# Antibody Fv variants against SpoVG

The binder covers a surface of Brucesealvirus SpoVG built around a loop bearing a lysine and an asparagine. The adjoining strands offer a glutamate and several hydrophobic side chains, and a second loop and a helical stretch complete the site.

Target sequence: MNITSVRVGIIPNPKNSIVGMATIEIDKCLVLSSMKIVEGKNGLFVSMPSMKGKDKEGKDGYRDVFYFMDKSKIDKLNEVIIAEYIKKSGESMEPVSDGDIPF

Starting Fv: VH: QVQLVQSGAEVKKPGSSVKVSCKASGYKFRMSSIHWVRQAPGQGLEWMGIISVRLKRIYYNQRFKGRVTITADESTSTAYMELSSLRSEDTAVYYCARPDLELGAAAYWGQGTLVTVSS VL: DIVMTQTPLSLSVTPGQPASISCRSSQSLLDSRGYTFLHWYLQKPGQSPQLLIYKVSNRYSGVPDRFSGSGSGTDFTLKISRVEAEDVGVYYCMQGTHIPTTFGQGTKLEIK

A model of the two together, with the target as the first chain:
Amino acid sequence: MNITSVRVGIIPNPKNSIVGMATIEIDKCLVLSSMKIVEGKNGLFVSMPSMKGKDKEGKDGYRDVFYFMDKSKIDKLNEVIIAEYIKKSGESMEPVSDGDIPF
Amino acid sequence: QVQLVQSGAEVKKPGSSVKVSCKASGYKFRMSSIHWVRQAPGQGLEWMGIISVRLKRIYYNQRFKGRVTITADESTSTAYMELSSLRSEDTAVYYCARPDLELGAAAYWGQGTLVTVSS
Amino acid sequence: DIVMTQTPLSLSVTPGQPASISCRSSQSLLDSRGYTFLHWYLQKPGQSPQLLIYKVSNRYSGVPDRFSGSGSGTDFTLKISRVEAEDVGVYYCMQGTHIPTTFGQGTKLEIK
Repeated sequence: MNITSVRVGIIPNPKNSIVGMATIEIDKCLVLSSMKIVEGKNGLFVSMPSMKGKDKEGKDGYRDVFYFMDKSKIDKLNEVIIAEYIKKSGESMEPVSDGDIPF
Repeated sequence: QVQLVQSGAEVKKPGSSVKVSCKASGYKFRMSSIHWVRQAPGQGLEWMGIISVRLKRIYYNQRFKGRVTITADESTSTAYMELSSLRSEDTAVYYCARPDLELGAAAYWGQGTLVTVSS
Repeated sequence: DIVMTQTPLSLSVTPGQPASISCRSSQSLLDSRGYTFLHWYLQKPGQSPQLLIYKVSNRYSGVPDRFSGSGSGTDFTLKISRVEAEDVGVYYCMQGTHIPTTFGQGTKLEIK
């Protein structure tokens, strides 16, 4: 699995801990969008998009739309997205509203 | 490159307040957090709190029982830590520190500000 | 508050010999996402603290490979494979997993 492109949008005046949005392209054939860039107490991390659904006990909750089963892939994805976020934060920024960042 | 330059040493009387400044350069000030850490003479490090400049979100060490106020001024790229109701045990070197955003660990430190509380 | 306990509190080491510093936390430092925010700092005499190791085992930029970190849960170790004169100072472990962030008492490393 190769991340073949990454795009990041910065939320200029965040109202909560979500400070950006991300979209990646994998193997020039798959686009994953609607990832959130979150500022936590220990730095930035990437949160997967989620939707309402039933949890493992059948109760109302949220579940990830997609996820990586291999922690090393999650760590690599975080690294790539966060590096692009920091790079864009040093440049002139285009505002991001809700929704996906198109390629 | 990234620099944190702190205000100079201060001598204070018990019961007064001190406000230490930390001027940042070499990065976009609002894009990172600032920690405050102190060290009493011959003692270890004690974390006082952190401010996310962009989010205006502050976590305080409750050991200071509301005596510490952390603020930031984006127009001057300067963070402040104010400690009130000073006691002799507040004599310490006060540091500001900036995390590396990817690492989350404080990688860049100011030179320290000695605050001496005595009568 | 999470208590961070370092042992030993003082080391005297002949140059070229290894050194090992233990850090134990009163609670697990593993968070719900599988990350452990345990860091190591060196404070050389008269200087501000400097980051050596972040998140248990990752060397910060410019830190020599003779420094290594290991551990999990509540037990962590910093090792110096060959101590050099420039390694003199006080070593602190620090946890960022729980609020408030807390430091160990420090381990003073001296050259014999």

All structures and effects on binding here are computed, so they are plausible estimates rather than measurements. Numbering is sequential along each chain. Binder residues are labelled VH or VL, and unlabelled residues belong to the target. Each variant is compared with its parent, the best design so far.

In the starting model, VH Ser33, VH Ser52 and VH Arg54 converge on target Glu39, while the VL loops meet Lys41, Asn42, Phe45 and Asp75. The third VH loop rests against Ile86 on the helix.

## 1. VL arginine 33 to lysine

VL Arg33, in CDR-L1, lies against target Phe45. I'd call lysine here a predicted loss for binding, and the parent stays. The variant cannot be placed reliably on the target. Since both residues are positive, arginine's reach or its flat guanidinium group may matter more than charge alone.

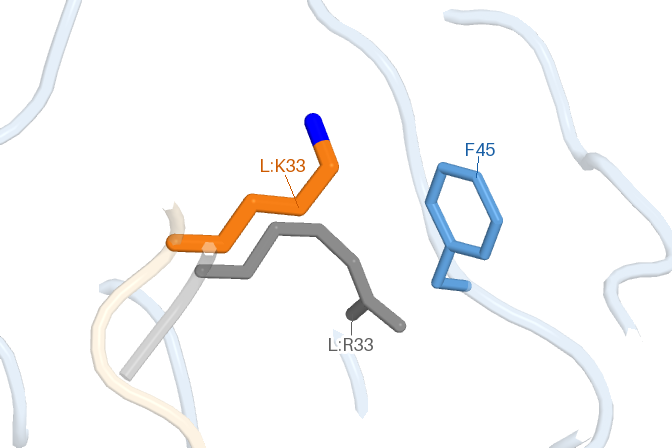
VL arginine 33 to lysine beside target Phe45, with the old side chain gray, the new one orange and the target blue. Only one of the repeated predictions is pictured each time, with dashes for its possible hydrogen bonds; a bond that most other predictions lack is treated as absent in the text.

## 2. VH lysine 28 to glutamate, VH leucine 101 to valine, VL tyrosine 35 to phenylalanine

VH Lys28 touches Gly90 and hydrogen-bonds to the Glu91 backbone, VH Leu101 contacts Ile86, and VL Tyr35 hydrogen-bonds to Asp75. Annotation: predicted to bind worse, not kept. The model gives no dependable pose, and the charge reversal, shorter side chain and missing hydroxyl cannot be judged separately.

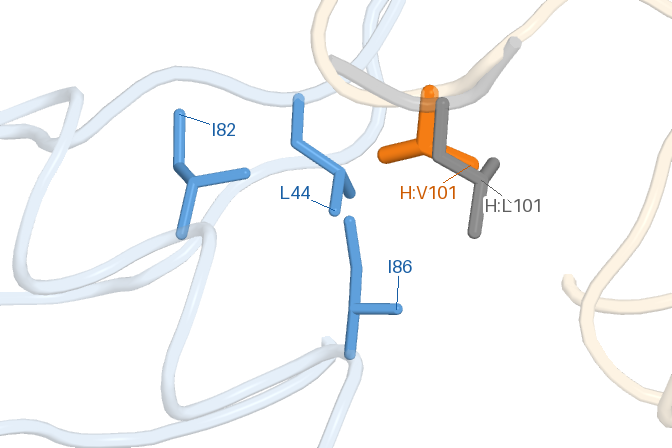
VH leucine 101 to valine, laid onto the parent's pose, with target Leu44, Ile82 and Ile86.

## 3. VH serine 33 to glutamine

VH Ser33, in CDR-H1, hydrogen-bonds to Glu39. Glutamine is expected to leave the Fv binding more tightly, and this variant becomes the parent. VH Gln33 keeps that bond and adds one to the Gly40 backbone, so the longer amide's reach probably explains the gain. Elsewhere, VH Leu101 trades Ile86 for Leu44, and VH Met31 loses its packing against Ser89.

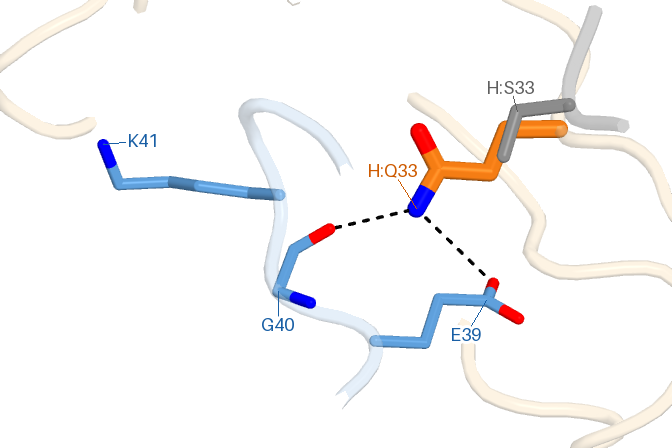
VH serine 33 to glutamine, with target Glu39, Gly40 and Lys41.

## 4. VH arginine 30 to serine, VL arginine 33 to leucine, VL phenylalanine 37 to tyrosine

VH Arg30 hydrogen-bonds to Asn13 and the Pro12 backbone. VL Arg33 rests on Phe45, and VL Phe37 on Asn42. Together the substitutions greatly weaken predicted binding and are dropped. No reliable pose emerges. Losing the arginine contacts is a plausible cause, though the added hydroxyl could also contribute.

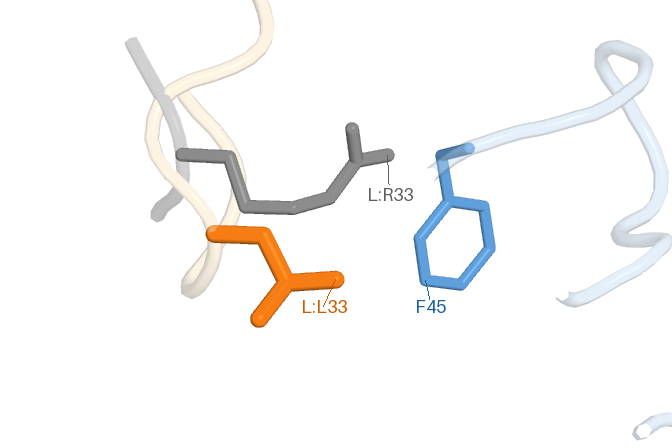
VL arginine 33 to leucine beside target Phe45.

## 5. VL tyrosine 35 to aspartate

VL Tyr35, in CDR-L1, leans on Asp75 and hydrogen-bonds to it. I'd call aspartate a predicted win for binding, and it carries forward. VL Asp35 only grazes Lys71, while VH Arg98 gains a salt bridge to Glu91. Attraction to the lysine may help, but so light a contact does not fully explain the result.

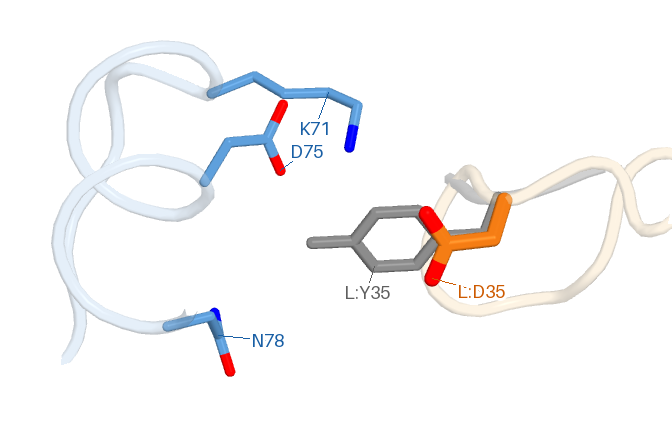
VL tyrosine 35 to aspartate, with target Lys71, Asp75 and Asn78.

## 6. VH glycine 104 to tyrosine, VL aspartate 35 to isoleucine

VH Gly104, in CDR-H3, just reaches Asn42, and VL Asp35 brushes Lys71. Annotation: a far worse binder in the prediction, not kept. The pose is uncertain. A ring in place of glycine may crowd the target loop, and isoleucine removes a charge near Lys71, but neither effect is isolated.

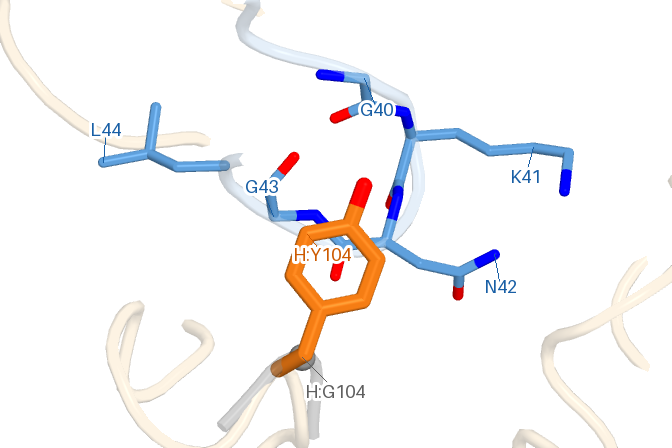
VH glycine 104 to tyrosine, laid onto the parent's pose, with target Gly40 through Leu44.

## 7. VH glutamate 102 to leucine, VL threonine 101 to aspartate

VH Glu102, in CDR-H3, sits against Ile82 and Ile86, while VL Thr101, in CDR-L3, has no consistent partner. The pair is expected to leave the Fv binding far more tightly, and both enter the parent.

VH Leu102 contacts Ile82, and VL Asp101 forms a salt bridge with Lys41. VH Ile50 now also meets Lys41, and VH Arg57 bonds to the backbone of Glu39 and Gly40. Removing a charge from a hydrophobic patch and pairing the lysine both make chemical sense, so neither gets sole credit.

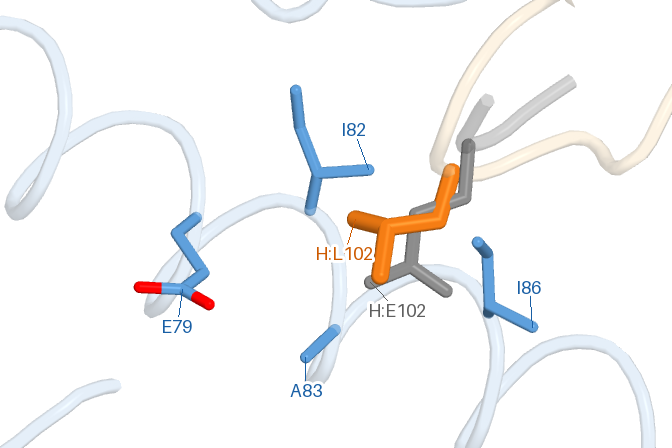
VH glutamate 102 to leucine, with target Glu79, Ile82, Ala83 and Ile86.

## 8. VL arginine 33 to histidine

In this parent, VL Arg33 covers Phe45, hydrogen-bonds to the Val46 backbone and bonds through its own backbone to Lys71. Histidine weakens modelled binding and is dropped. It retains only the Phe45 contact, and VH Arg57 loses its bonds to Glu39 and Gly40. As with lysine, the replacement seems to lack arginine's combination of length, flatness and hydrogen-bond donors.

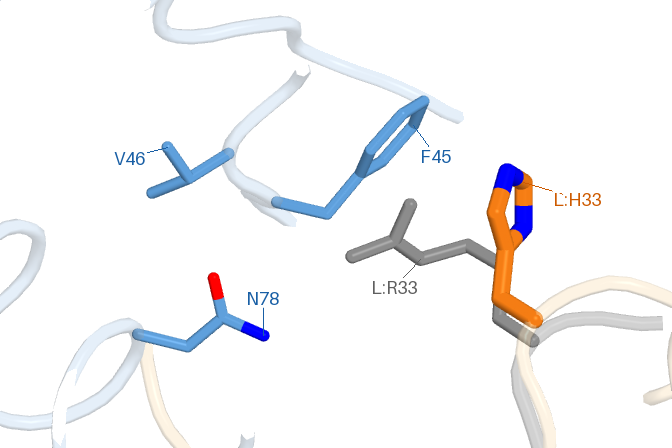
VL arginine 33 to histidine, with target Phe45, Val46 and Asn78.

## 9. VH methionine 31 to tryptophan, VH isoleucine 50 to glutamine, VH leucine 55 to asparagine

VH Met31 skims Tyr85 and Ser89. In CDR-H2, VH Ile50 contacts Lys41, and VH Leu55 covers Pro14, Ser17 and Glu39. I'd call this set a predicted loss for binding, so the parent stays.

VH Trp31 rests on Ser89 and VH Gln50 hydrogen-bonds to Lys41, but VH Asn55 makes only glancing contacts. The bonds from VH Arg57 to Ser17 and from VL Gly96 to Lys41 disappear. These losses may outweigh the new contacts.

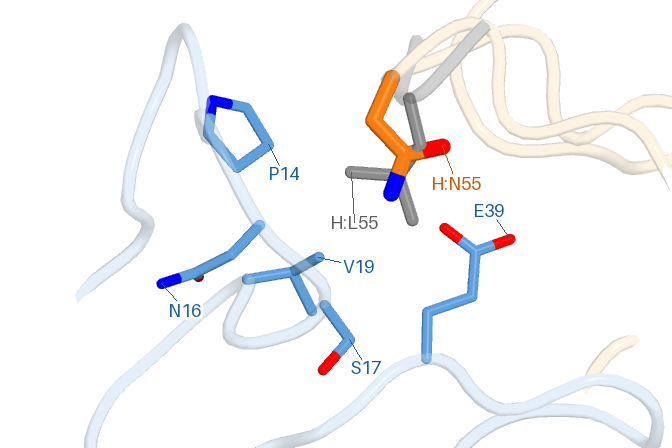
VH leucine 55 to asparagine, with target Pro14, Asn16, Ser17, Val19 and Glu39.

## 10. VH arginine 30 to serine, VH leucine 55 to arginine, VH tyrosine 59 to glutamine

VH Arg30 bonds to the Pro12 backbone, VH Leu55 covers Pro14, Ser17 and Glu39, and VH Tyr59 flanks Lys41. Annotation: weaker expected binding, not kept.

VH Ser30 has no stable contact, and VH Gln59 hardly reaches Lys41. VH Arg55 bonds to the Asn16 backbone and pairs with Glu39, while VH Gln33 and VH Arg54 lose their polar links to that glutamate. The new arginine may simply displace existing partners, although its effect is not isolated.

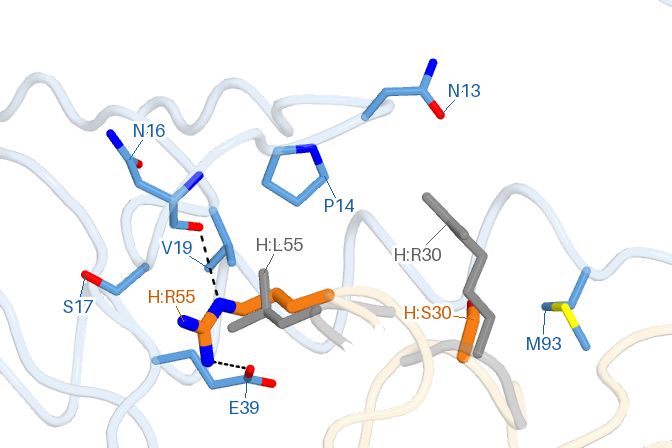
VH leucine 55 to arginine and VH arginine 30 to serine, with target residues including Asn13, Pro14, Asn16 and Glu39.

## 11. VH arginine 54 to glutamine

VH Arg54, in CDR-H2, touches Val19, forms a salt bridge with Glu39 and hydrogen-bonds to Tyr85. Glutamine is expected to leave binding about as tight, and the parent stays. VH Gln54 still touches Val19 and hydrogen-bonds to Glu39, which suggests that a neutral donor can serve here.

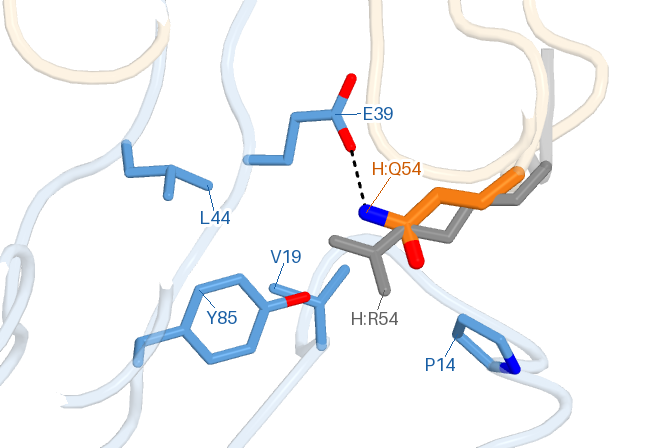
VH arginine 54 to glutamine, with target Pro14, Val19, Glu39, Leu44 and Tyr85.

## 12. VL aspartate 101 to tryptophan

VL Asp101 forms a salt bridge with Lys41. Tryptophan weakens predicted binding and is dropped. Its ring lies against the lysine, but VH Ile50 loses its contact there and VH Arg57 releases Glu39 and Gly40. A small, oppositely charged partner appears to suit Lys41 better than bulk.

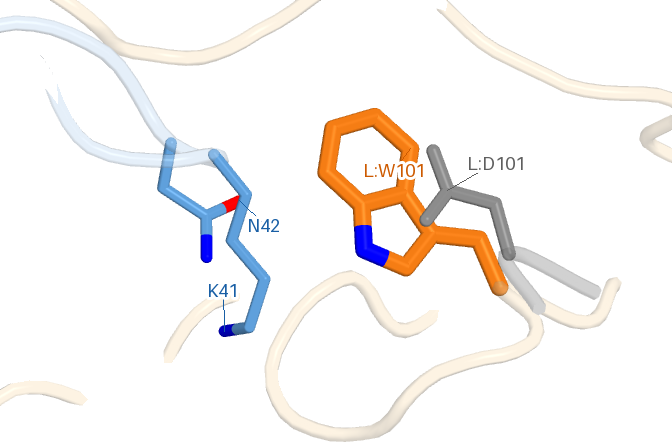
VL aspartate 101 to tryptophan, with target Lys41 and Asn42.

## 13. VL tyrosine 60 to phenylalanine, VL glycine 96 to serine, VL isoleucine 99 to threonine

VL Tyr60 has no lasting target contact. In CDR-L3, the VL Gly96 backbone bonds to Lys41 and Asn42, and VL Ile99 touches Lys41. I'd call the set about neutral for predicted binding, and it is not kept. VL Ser96 preserves the backbone bonds and adds a bond to Asn42, VL Thr99 only brushes Lys41, and VL Phe60 remains unengaged. Small gains and losses may cancel.

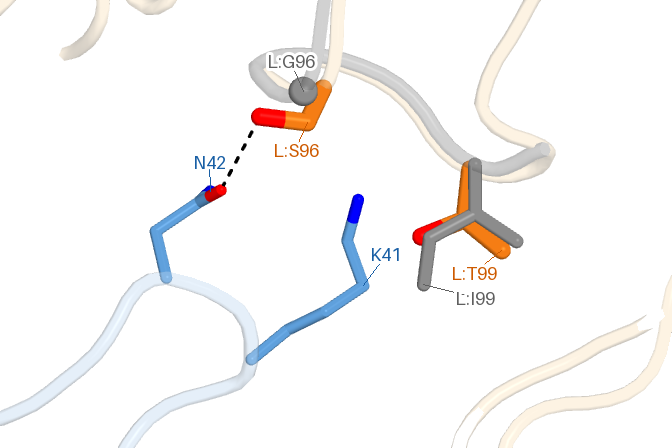
VL glycine 96 to serine and VL isoleucine 99 to threonine, with target Lys41 and Asn42.

## 14. VH methionine 31 to leucine

VH Met31, in CDR-H1, lightly touches Tyr85 and Ser89. Annotation: little change in computed binding, parent retained. VH Leu31 settles against Ser89, while VH Arg57 loses its bond to Gly40. Either hydrophobic side chain seems adequate here.

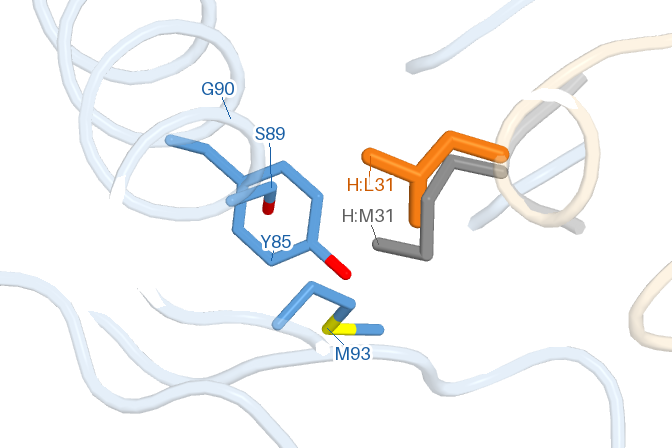
VH methionine 31 to leucine, with target Tyr85, Ser89, Gly90 and Met93.

## 15. VH serine 52 to leucine, VH proline 99 to threonine, VH leucine 102 to tyrosine

VH Ser52 hydrogen-bonds to Glu39, VH Pro99 has no regular partner, and VH Leu102 contacts Ile82. The three substitutions are expected to leave the Fv binding more tightly, and all are kept.

VH Leu52 lies against Glu39 and Lys41, VH Thr99 grazes Gly43, and VH Tyr102 spans Glu79 and Ile82. VH Gln33 gains a bond to the Gly43 backbone and VH Arg54 meets Pro14, while VH Arg57 releases Glu39 and Gly40. Broader packing may explain the gain, but it cannot be assigned to one substitution.

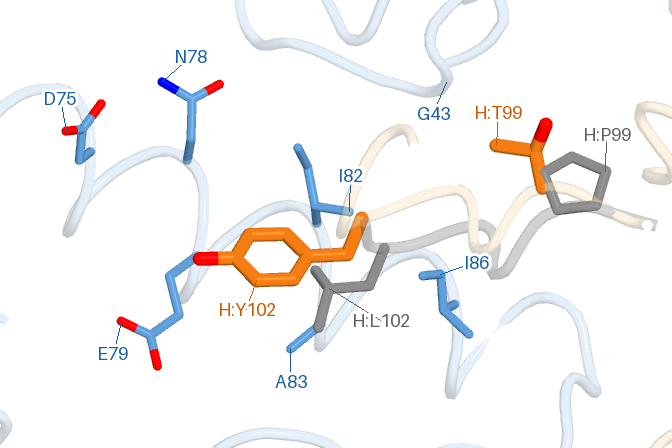
VH leucine 102 to tyrosine and VH proline 99 to threonine, with target residues including Gly43, Glu79 and Ile82.

## The resulting design

Variant 15 is the best overall, with a confidently modelled interface and far better predicted binding than the start. It carries VH Gln33, VH Leu52, VH Thr99, VH Tyr102, VL Asp35 and VL Asp101.

Final Fv: VH: QVQLVQSGAEVKKPGSSVKVSCKASGYKFRMSQIHWVRQAPGQGLEWMGIILVRLKRIYYNQRFKGRVTITADESTSTAYMELSSLRSEDTAVYYCARTDLYLGAAAYWGQGTLVTVSS VL: DIVMTQTPLSLSVTPGQPASISCRSSQSLLDSRGDTFLHWYLQKPGQSPQLLIYKVSNRYSGVPDRFSGSGSGTDFTLKISRVEAEDVGVYYCMQGTHIPDTFGQGTKLEIK

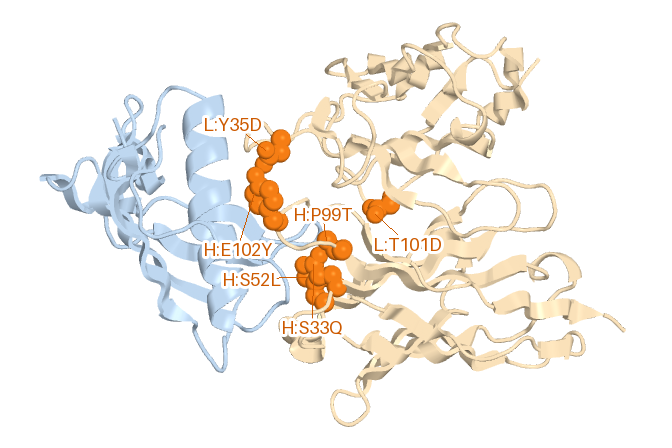
The final complex, with the target pale blue, the binder pale orange and side chains that differ from the start as orange spheres.

## What this target wants

The predictions favor a binder that surrounds the target segment from Glu39 to Leu44. Glutamine at VH 33 reaches both Glu39 and the loop backbone, while either arginine or glutamine serves at VH 54. Lys41 is best met by aspartate at VL 101, with hydrophobic or aromatic neighbors at VH 50, VH 52, VH 59 and VL 99.

Around that center, they favor arginine at VL 33 against Phe45. They also favor aspartate at VL 35, which forms a salt bridge with Lys71 in the final model despite nearby Asp75. Leucine or tyrosine at VH 102, leucine at VH 55 and arginine at VH 30 look suitable too, though that evidence comes from combined substitutions.

The predictions argue against lysine or histidine at VL 33 and tryptophan at VL 101. Less certainly, they disfavor bulk at VH 104 and polar replacements at VH 55.